The target is a BTB domain-containing protein from the fungus Pseudocercospora, and the sequence here may cover just one domain. Its binding site combines a short beta strand with neighbouring loops and helices.

Target sequence: MQAFEVGPVGHVDRKPFRVHCHVLWERSDTFRPPAPPLNQRINLPDQNPDCFETYVQWLYHETFRFPAAVRDLPWDKKWRFIWECYFMGETLAEMTFCDALMDRIVKAATSEDQHGDGLTSTDAFWTNITELVDTAYRMTAPGSKARAFFVDIIVSYCTMEQIQEFRGVSSQCLFEVLKAFVALVDRSGTRPKLNEDACQLHRHAKLQNGQTCPSKREEDF

Starting minibinder, 66 residues: MGYLWIFILTDADGNTQYLFLPADASSAEEARAAFAANRDRFQRTVREDYGPDIEIELLAVHPTHR

The two are predicted to dock like this:
């Protein structure tokens, strides 16, 4: 049995775990040989014990069974918990666990009810996702699949009204979103041409009915 | 971000345990250098949390990305 201690030292929520070594050696990307020897306690003070419990359940059952404290939470808090598990998985280099979570994340994000309404059609989703985007860009390196997911979900589902929520979001995320849209425009083969009539870019006041743009009055050059 | 410090903690009796902490670094060399530059702070923290006789040693720096 491999012993783990998860959560801040001295905190009431710090929790011990014991996991069969053969389960770790078969399923874990990080906690397998030549990893630390058996019978040495592993301390994870920066990790959430509820997320680690979810990870341990996944090691044994290959399914996600959230702790009782999470199972009865509203969907927006469950969504935040699922992403917290994912970020723990990235921190611990548990890529197989992250991939399994990403499958659940994508399934949840793309599911629709009988009316065609889904998670991405709600204003609550778009309001809550901005915090997760900033967390993802803070906690991951460039090229992470978490960043790719958030870029993809924005590009696929965000409306003009919903994009207003992203004004203060990570500039790295906004640039990646912009690049994804530019790529879509390039693939379409249709790109607006600069208007040759420069009047819309002039600094003059709004023209009243019948008035001519000042620069057009000098066409005799 | 991007790396994991793996420390070994040794008490006065020679008993060991591991401590895994996220390292916010752009390379393994940077992560090692950050520990080396802050060794006394890490040593104080682990003695407060794990015992007054604990000695900390950096065992490995593990990348968390591919």
């Amino acid at each position: 049995m491999q012993a783990f201690e998860v959560g801040p030292v001295g905190h009431v929520d710090r929790k011990p775990f014991r996991v069969h070594c053969h389960v770790l050696w078969e399923r874990s990307d990080t906690f397998r040989p030549p990893a630390p020897p058996l019978n040495q306690r592993i301390n994870l003070p920066d990790q959430n014990p509820d997320c680690f419990e979810t990870y341990v359940q996944w090691l044994y059952h290959e399914t996600f069974r959230f702790p009782a404290a999470v199972r009865d939470l509203p969907w927006d808090k469950k969504w935040r918990f699922i992403w917290e598990c994912y970020f723990m998985g990235e921190t611990l280099a548990e890529m197989t666990f992250c991939d399994a979570l990403m499958d659940r994340i994508v399934k949840a994000a793309t599911s629709e009810d009988q009316h065609g309404d889904g998670l991405t059609s709600t204003d609550a989703f778009w309001t809550n996702i901005t915090e997760l985007v900033d967390t993802a860009y803070r906690m991951t390196a460039p090229g992470s699949k978490a960043r790719a997911f958030f870029v993809d979900i924005i590009v696929s589902y965000c409306t003009m009204e919903q994009i207003q929520e992203f004004r203060g979001v990570s500039s790295q995320c906004l640039f990646e979103v912009l690049k994804a849209f530019v790529a879509l425009v390039d693939r379409s083969g249709t790109r607006p041409k600069l208007n040759e009539d420069a009047c819309q870019l002039h600094r003059h006041a709004k023209l009243q009915n019948g008035q001519t743009c000042p620069s057009k009055r000098e066409e005799d050059f | 971000m991007g790396y994991l410090w793996i420390f070994i903690l040794t008490d006065a009796d020679g008993n060991t345990q591991y401590l895994f902490l996220p390292a916010d670094a752009s390379s393994a060399e940077e992560a090692r250098a950050a520990f080396a530059a802050n060794r006394d702070r890490f040593q104080r923290t682990v003695r407060e949390d794990y015992g007054p006789d604990i000695e900390i040693e950096l065992l490995a720096v593990h990348p968390t990305h591919r």

All structures and binding effects described here come from computation, not experiment.

At the start, the binder's second strand pairs with the target's strand: binder Tyr18 and Phe20 make backbone hydrogen bonds along target Arg41 to Asn43. Binder Asp49 and Tyr50, on a helix, meet target Val9, while the binder's C-terminal tail rests against target Thr91, Ala93 and Met95. Every substitution is in the binder, and each design is built on and compared with the best design so far.

## Design 1: Pro22 and Ile54

Do P22F and I54T make the binder bind better?

Result: Yes, predicted binding goes up. On the second strand, Pro22 touches target Asp46 and Thr91, whereas Phe22 touches only Thr91. New contacts appear elsewhere, with binder Leu4, His65 and Arg66 meeting target Thr91, Met95 and Glu90 respectively. Loop position 54 has no lasting contact either way, so the phenyl ring may be reseating the binder, though its effect is not isolated. Both substitutions are carried forward.

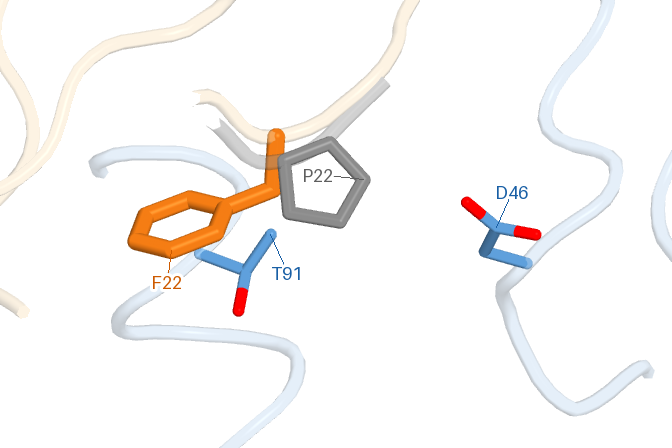
P22F beside target Asp46 and Thr91, with the old side chain gray, the new one orange and target residues blue. Here and below, any dashes link polar atoms that lie close in one sampled model; only those that persist from model to model count as bonds in the text.

## Design 2: Trp5, Gln17 and Ser26

Are W5Y, Q17S and S26D likely to reinforce the interaction?

Result: No, the prediction is that they undermine it. Ser17, on the pairing strand, keeps glutamine's contact with target Arg41 and its hydrogen bond to Asn43. Positions 5 and 26 stay off the interface, yet binder Leu4 loses target Thr91 and Leu92. Shrinking the adjacent Trp5 may shift the first strand.

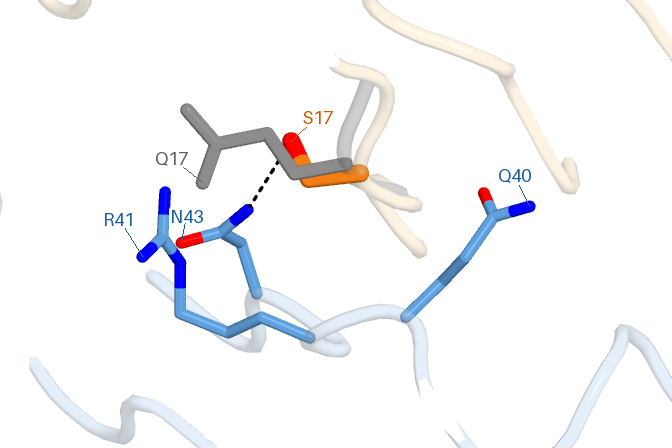
Q17S with target Gln40, Arg41 and Asn43.

## Design 3: Leu19, Asp49 and Tyr50

What is your best estimate: do L19M, D49G and Y50N strengthen, weaken or preserve binding?

Result: They weaken it greatly, by the computed estimate. Met19 keeps leucine's contacts with target Asn43 and Pro45. On the helix, however, Gly49 only grazes target Val9, and Asn50 gives up both Val9 and Asn43. Losing this packing is the likely cost, and glycine may also loosen the helix.

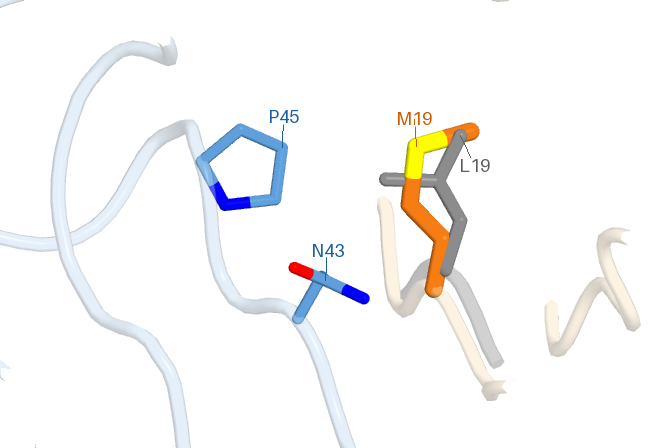
L19M with target Asn43 and Pro45.

## Design 4: Met1 and Tyr50

Does the binder do better with M1I and Y50L?

Result: No, it is predicted to bind far worse. Either residue at position 1 merely brushes target Ala141. Leu50 loses target Asn43 and scarcely reaches Val9, suggesting that a hydrophobic side chain here also needs the reach and flat face of a ring.

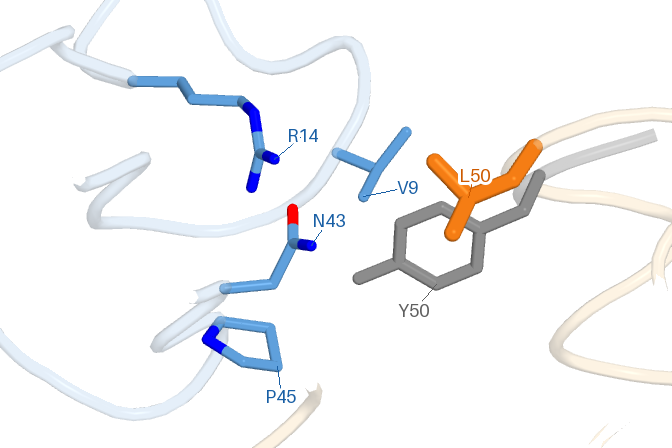
Y50L with target Val9, Arg14, Asn43 and Pro45.

## Design 5: Phe22 and His65

Should we expect F22P and H65R to reinforce the interaction?

Result: No, it is expected to be undermined. Restoring Pro22 recovers the contact with target Asp46. In the tail, His65 has a backbone hydrogen bond with target Glu90 and lies against Glu90, Ala93 and Met95; Arg65 trades all this for a faint touch on Ala141. Binder Thr64 and Arg66 lose contacts too, so a displaced tail plausibly contributes.

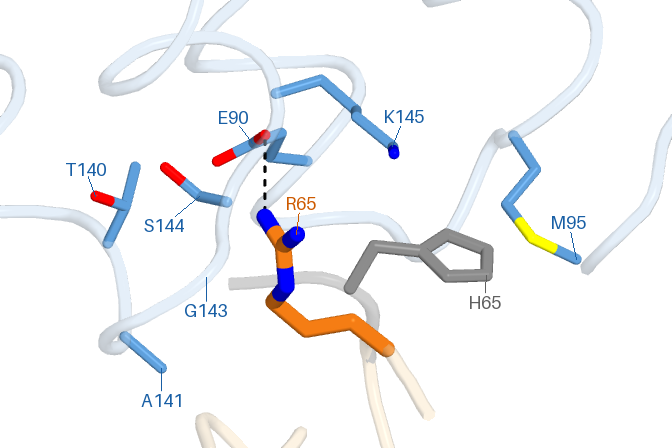
H65R with target residues including Glu90, Met95 and Ala141.

## Design 6: Leu19 and Asp49

Would you estimate that L19H and D49Y strengthen, weaken or preserve binding?

Result: They sharply weaken predicted binding. His19 keeps target Pro45 but loses Asn43, while Tyr49 meets target Val9 just as aspartate does. A rigid, polar ring may fit poorly at position 19, but this small contact change does not fully explain the drop.

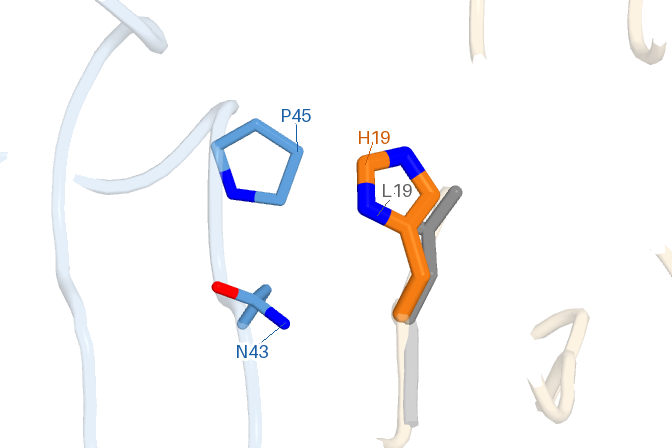
L19H with target Asn43 and Pro45.

## Design 7: Thr16 and Arg66

Do T16P and R66E improve binding?

Result: No, modelled binding is worse. Pro16 sits more firmly against target Gln40 than threonine does. Arg66 contacts target Glu90, Thr91 and Met139, hydrogen bonding to Thr91 and the Met139 backbone, whereas Glu66 touches only Met95. Binder Leu4 and His65 also lose packing. Repulsion from target Glu90 may move the tail, and proline may strain the strand.

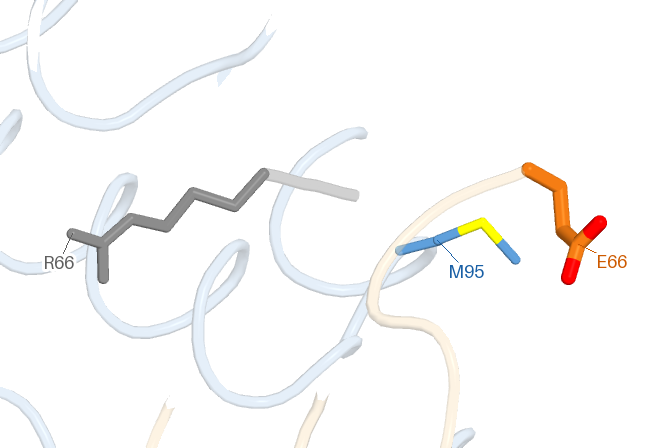
R66E near target Met95, with the old binder laid onto the new pose.

## Design 8: Thr16 and Gln17

Is the interaction likely to be reinforced by T16N and Q17H?

Result: No, it is predicted to be badly undermined. Position 16 only skims target Gln40 either way. His17 stays against target Arg41 but loses the hydrogen bond to Asn43, and binder Leu4 parts from target Leu92. That bond may matter, since design 2 retains it and suffers less.

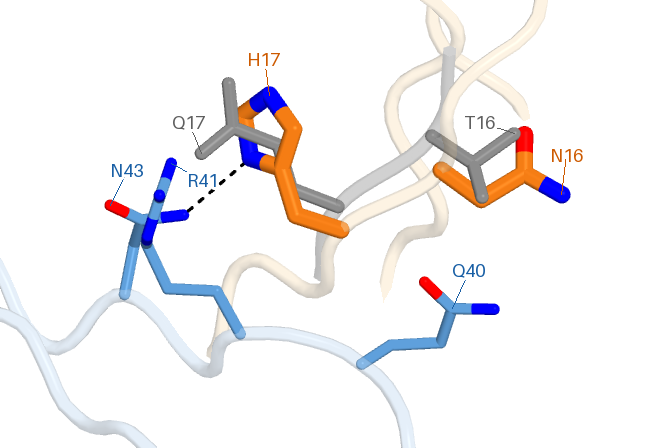
Q17H and T16N with target Gln40, Arg41 and Asn43.

## Design 9: Phe20 and Leu21

Will F20E and L21Q strengthen, weaken or preserve binding?

Result: They weaken it severely, by this prediction. Beforehand, Phe20 lies against target Phe31, Ile42 and Leu44, and Leu21 against target Pro45. The variant cannot be placed reliably, so its contacts are unknown. Burying a charge in that hydrophobic patch would be costly, which is a likely explanation.

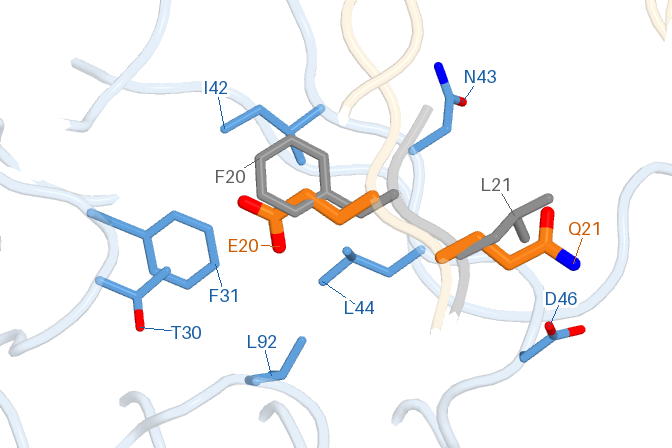
F20E and L21Q laid onto the earlier design's pose, near target residues including Phe31, Ile42 and Leu44.

## Design 10: Phe22 and Asp49

Does binding go up with F22N and D49Q?

Result: No, computed binding falls steeply. Asn22 still meets target Thr91, and Gln49 still meets target Val9. However, binder Leu4 loses target Thr91 and Leu92, and binder His65 loses target Met95. This undoes gains from design 1, supporting the idea that Phe22 helps seat these residues.

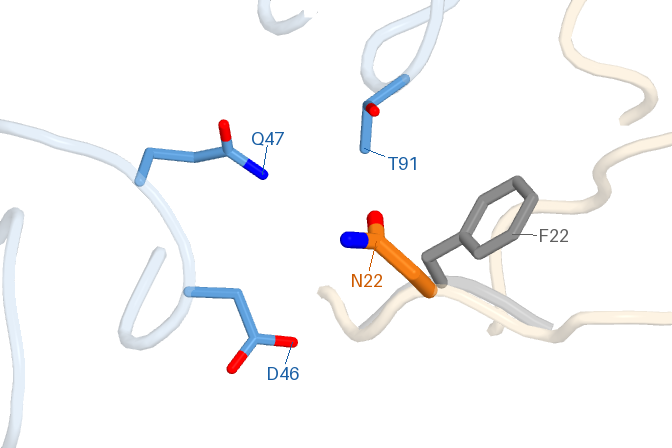
F22N with target Asp46, Gln47 and Thr91.

## Design 11: Leu19, Phe22 and Thr64

Might L19Y, F22Y and T64Y reinforce the interaction?

Result: No, they are expected to undermine it heavily. Originally Leu19 touches target Asn43 and Pro45, while Phe22 and Thr64 share target Thr91. With three tyrosines, no dependable arrangement emerges. Crowding is plausible, but we cannot assign it to one position.

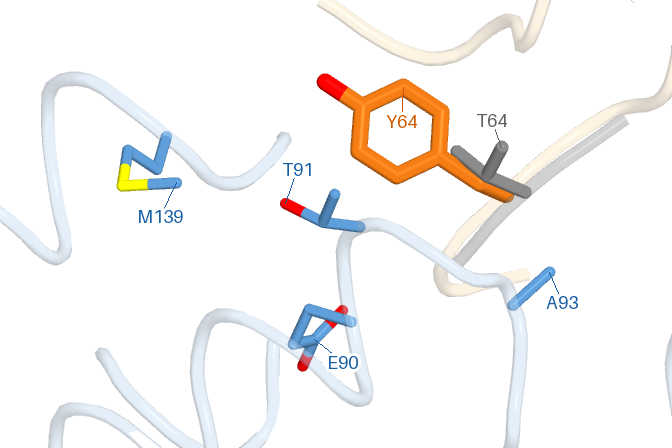
T64Y with target Glu90, Thr91, Ala93 and Met139.

## Design 12: Tyr50 and His62

What is your estimate for Y50F and H62Y: stronger, weaker or preserved binding?

Result: Roughly preserved, by the computed estimate. Phe50 keeps target Val9 and Asn43, suggesting that the ring matters more than the hydroxyl. On the third strand, position 62 swaps glancing contacts with target Thr30 and Ala93 for one with Ala35. Neither substitution is kept.

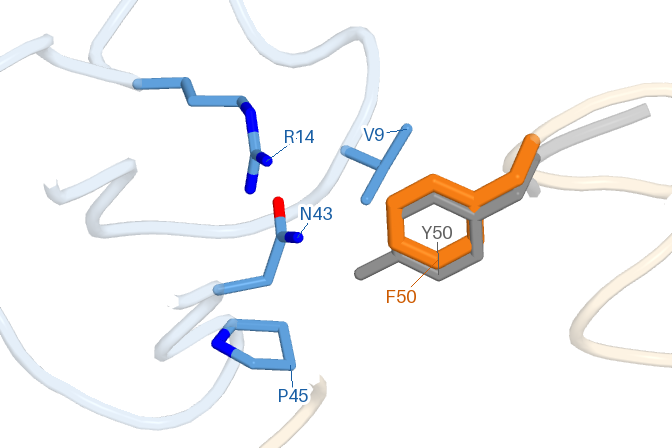
Y50F with target Val9, Arg14, Asn43 and Pro45.

## Design 13: Leu4 and Leu19

Do L4I and L19F make a better binder?

Result: No, predicted binding is far worse. Leu4 normally contacts target Thr91 and Leu92, and Leu19 target Asn43 and Pro45, but this variant has no trustworthy placement. A ring at position 19 again accompanies a large loss, hinting at limited room, although isoleucine's different branching could also hurt.

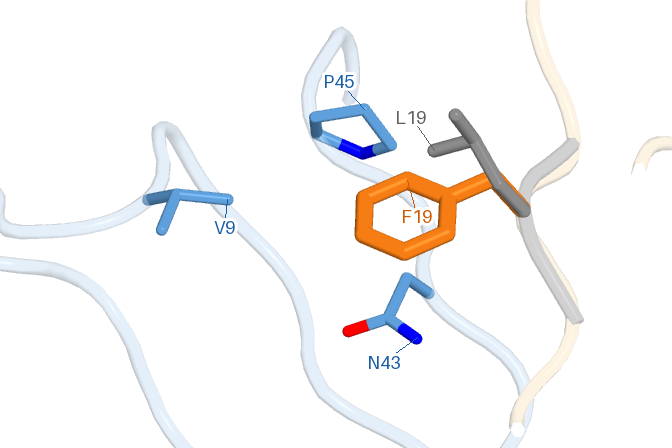
L19F with target Val9, Asn43 and Pro45.

## Design 14: Tyr18, Leu19 and Phe20

Are Y18V, L19Q and F20Y likely to reinforce the interaction?

Result: No, the prediction leaves it about as it is. Val18 retains target Gln40 and Ile42, Gln19 retains Asn43 and Pro45, and Tyr20 retains the hydrophobic patch. The backbone hydrogen bonds survive, and binder Leu21 adds target Asp46. The strand seems to tolerate these side chains because pairing and packing persist. None is carried forward.

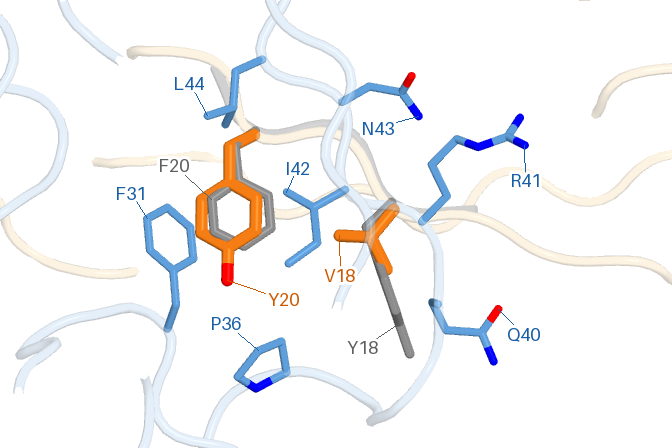
Y18V and F20Y with target Phe31, Pro36 and Gln40 through Leu44.

## Design 15: Met1, Phe20 and Leu59

Would you expect M1G, F20L and L59Y to strengthen, weaken or preserve binding?

Result: They strengthen it, by this prediction. Gly1, like methionine, hardly meets target Ala141. Leu20 keeps target Phe31, Ile42 and Leu44 and the backbone bond with Asn43. On the third strand, Tyr59 reaches target Pro37, where leucine has no stable contact. Aromatic rings pack well against proline, so this may supply the gain, though the substitutions are not tested separately. All three are kept.

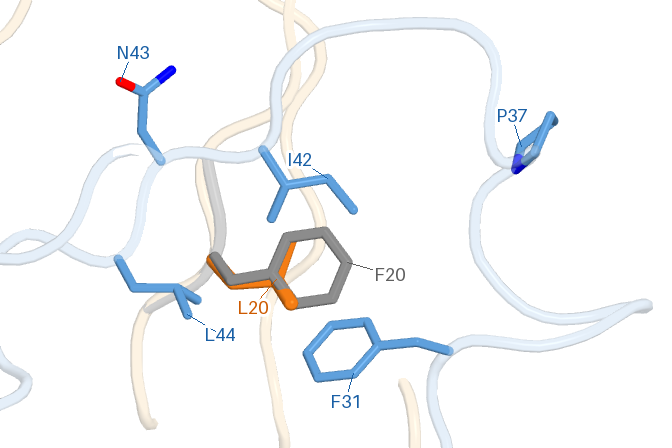
F20L with target Phe31, Pro37, Ile42, Asn43 and Leu44.

## What this target wants

Design 15 is the overall best, carrying M1G, F20L, P22F, I54T and L59Y. It is predicted to bind far better than the start, with a confidently modelled interface.

Final sequence: GGYLWIFILTDADGNTQYLLLFADASSAEEARAAFAANRDRFQRTVREDYGPDTEIELYAVHPTHR

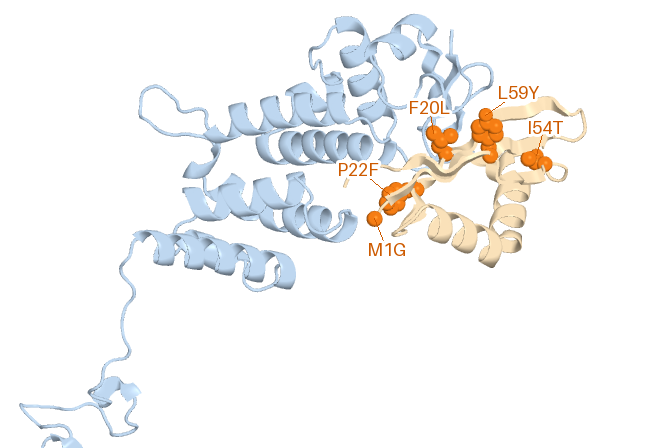
The final complex, with the target pale blue, the binder pale orange and side chains that differ from the start as orange spheres.

The predictions favor a binder strand paired with target Arg41 to Asn43, with Gln17 hydrogen bonding to target Asn43. Along it, they accept tyrosine or valine at 18, leucine or glutamine at 19, and leucine or an aromatic residue at 20 to cover the hydrophobic patch.

Around that strand, they favor an aromatic ring at binder position 50 against target Val9, Phe22 and Leu4 against target Thr91, and Tyr59 against target Pro37. In the tail, they prefer His65 and Arg66 near target Glu90 and Met139.

Because substitutions always come in groups here, each preference is an inference. With that caution, the predictions argue against rings at 19, a negative charge at 20 or 66, small non-aromatic residues at 22 or 50, and changes that pull Leu4 or the tail away from the target.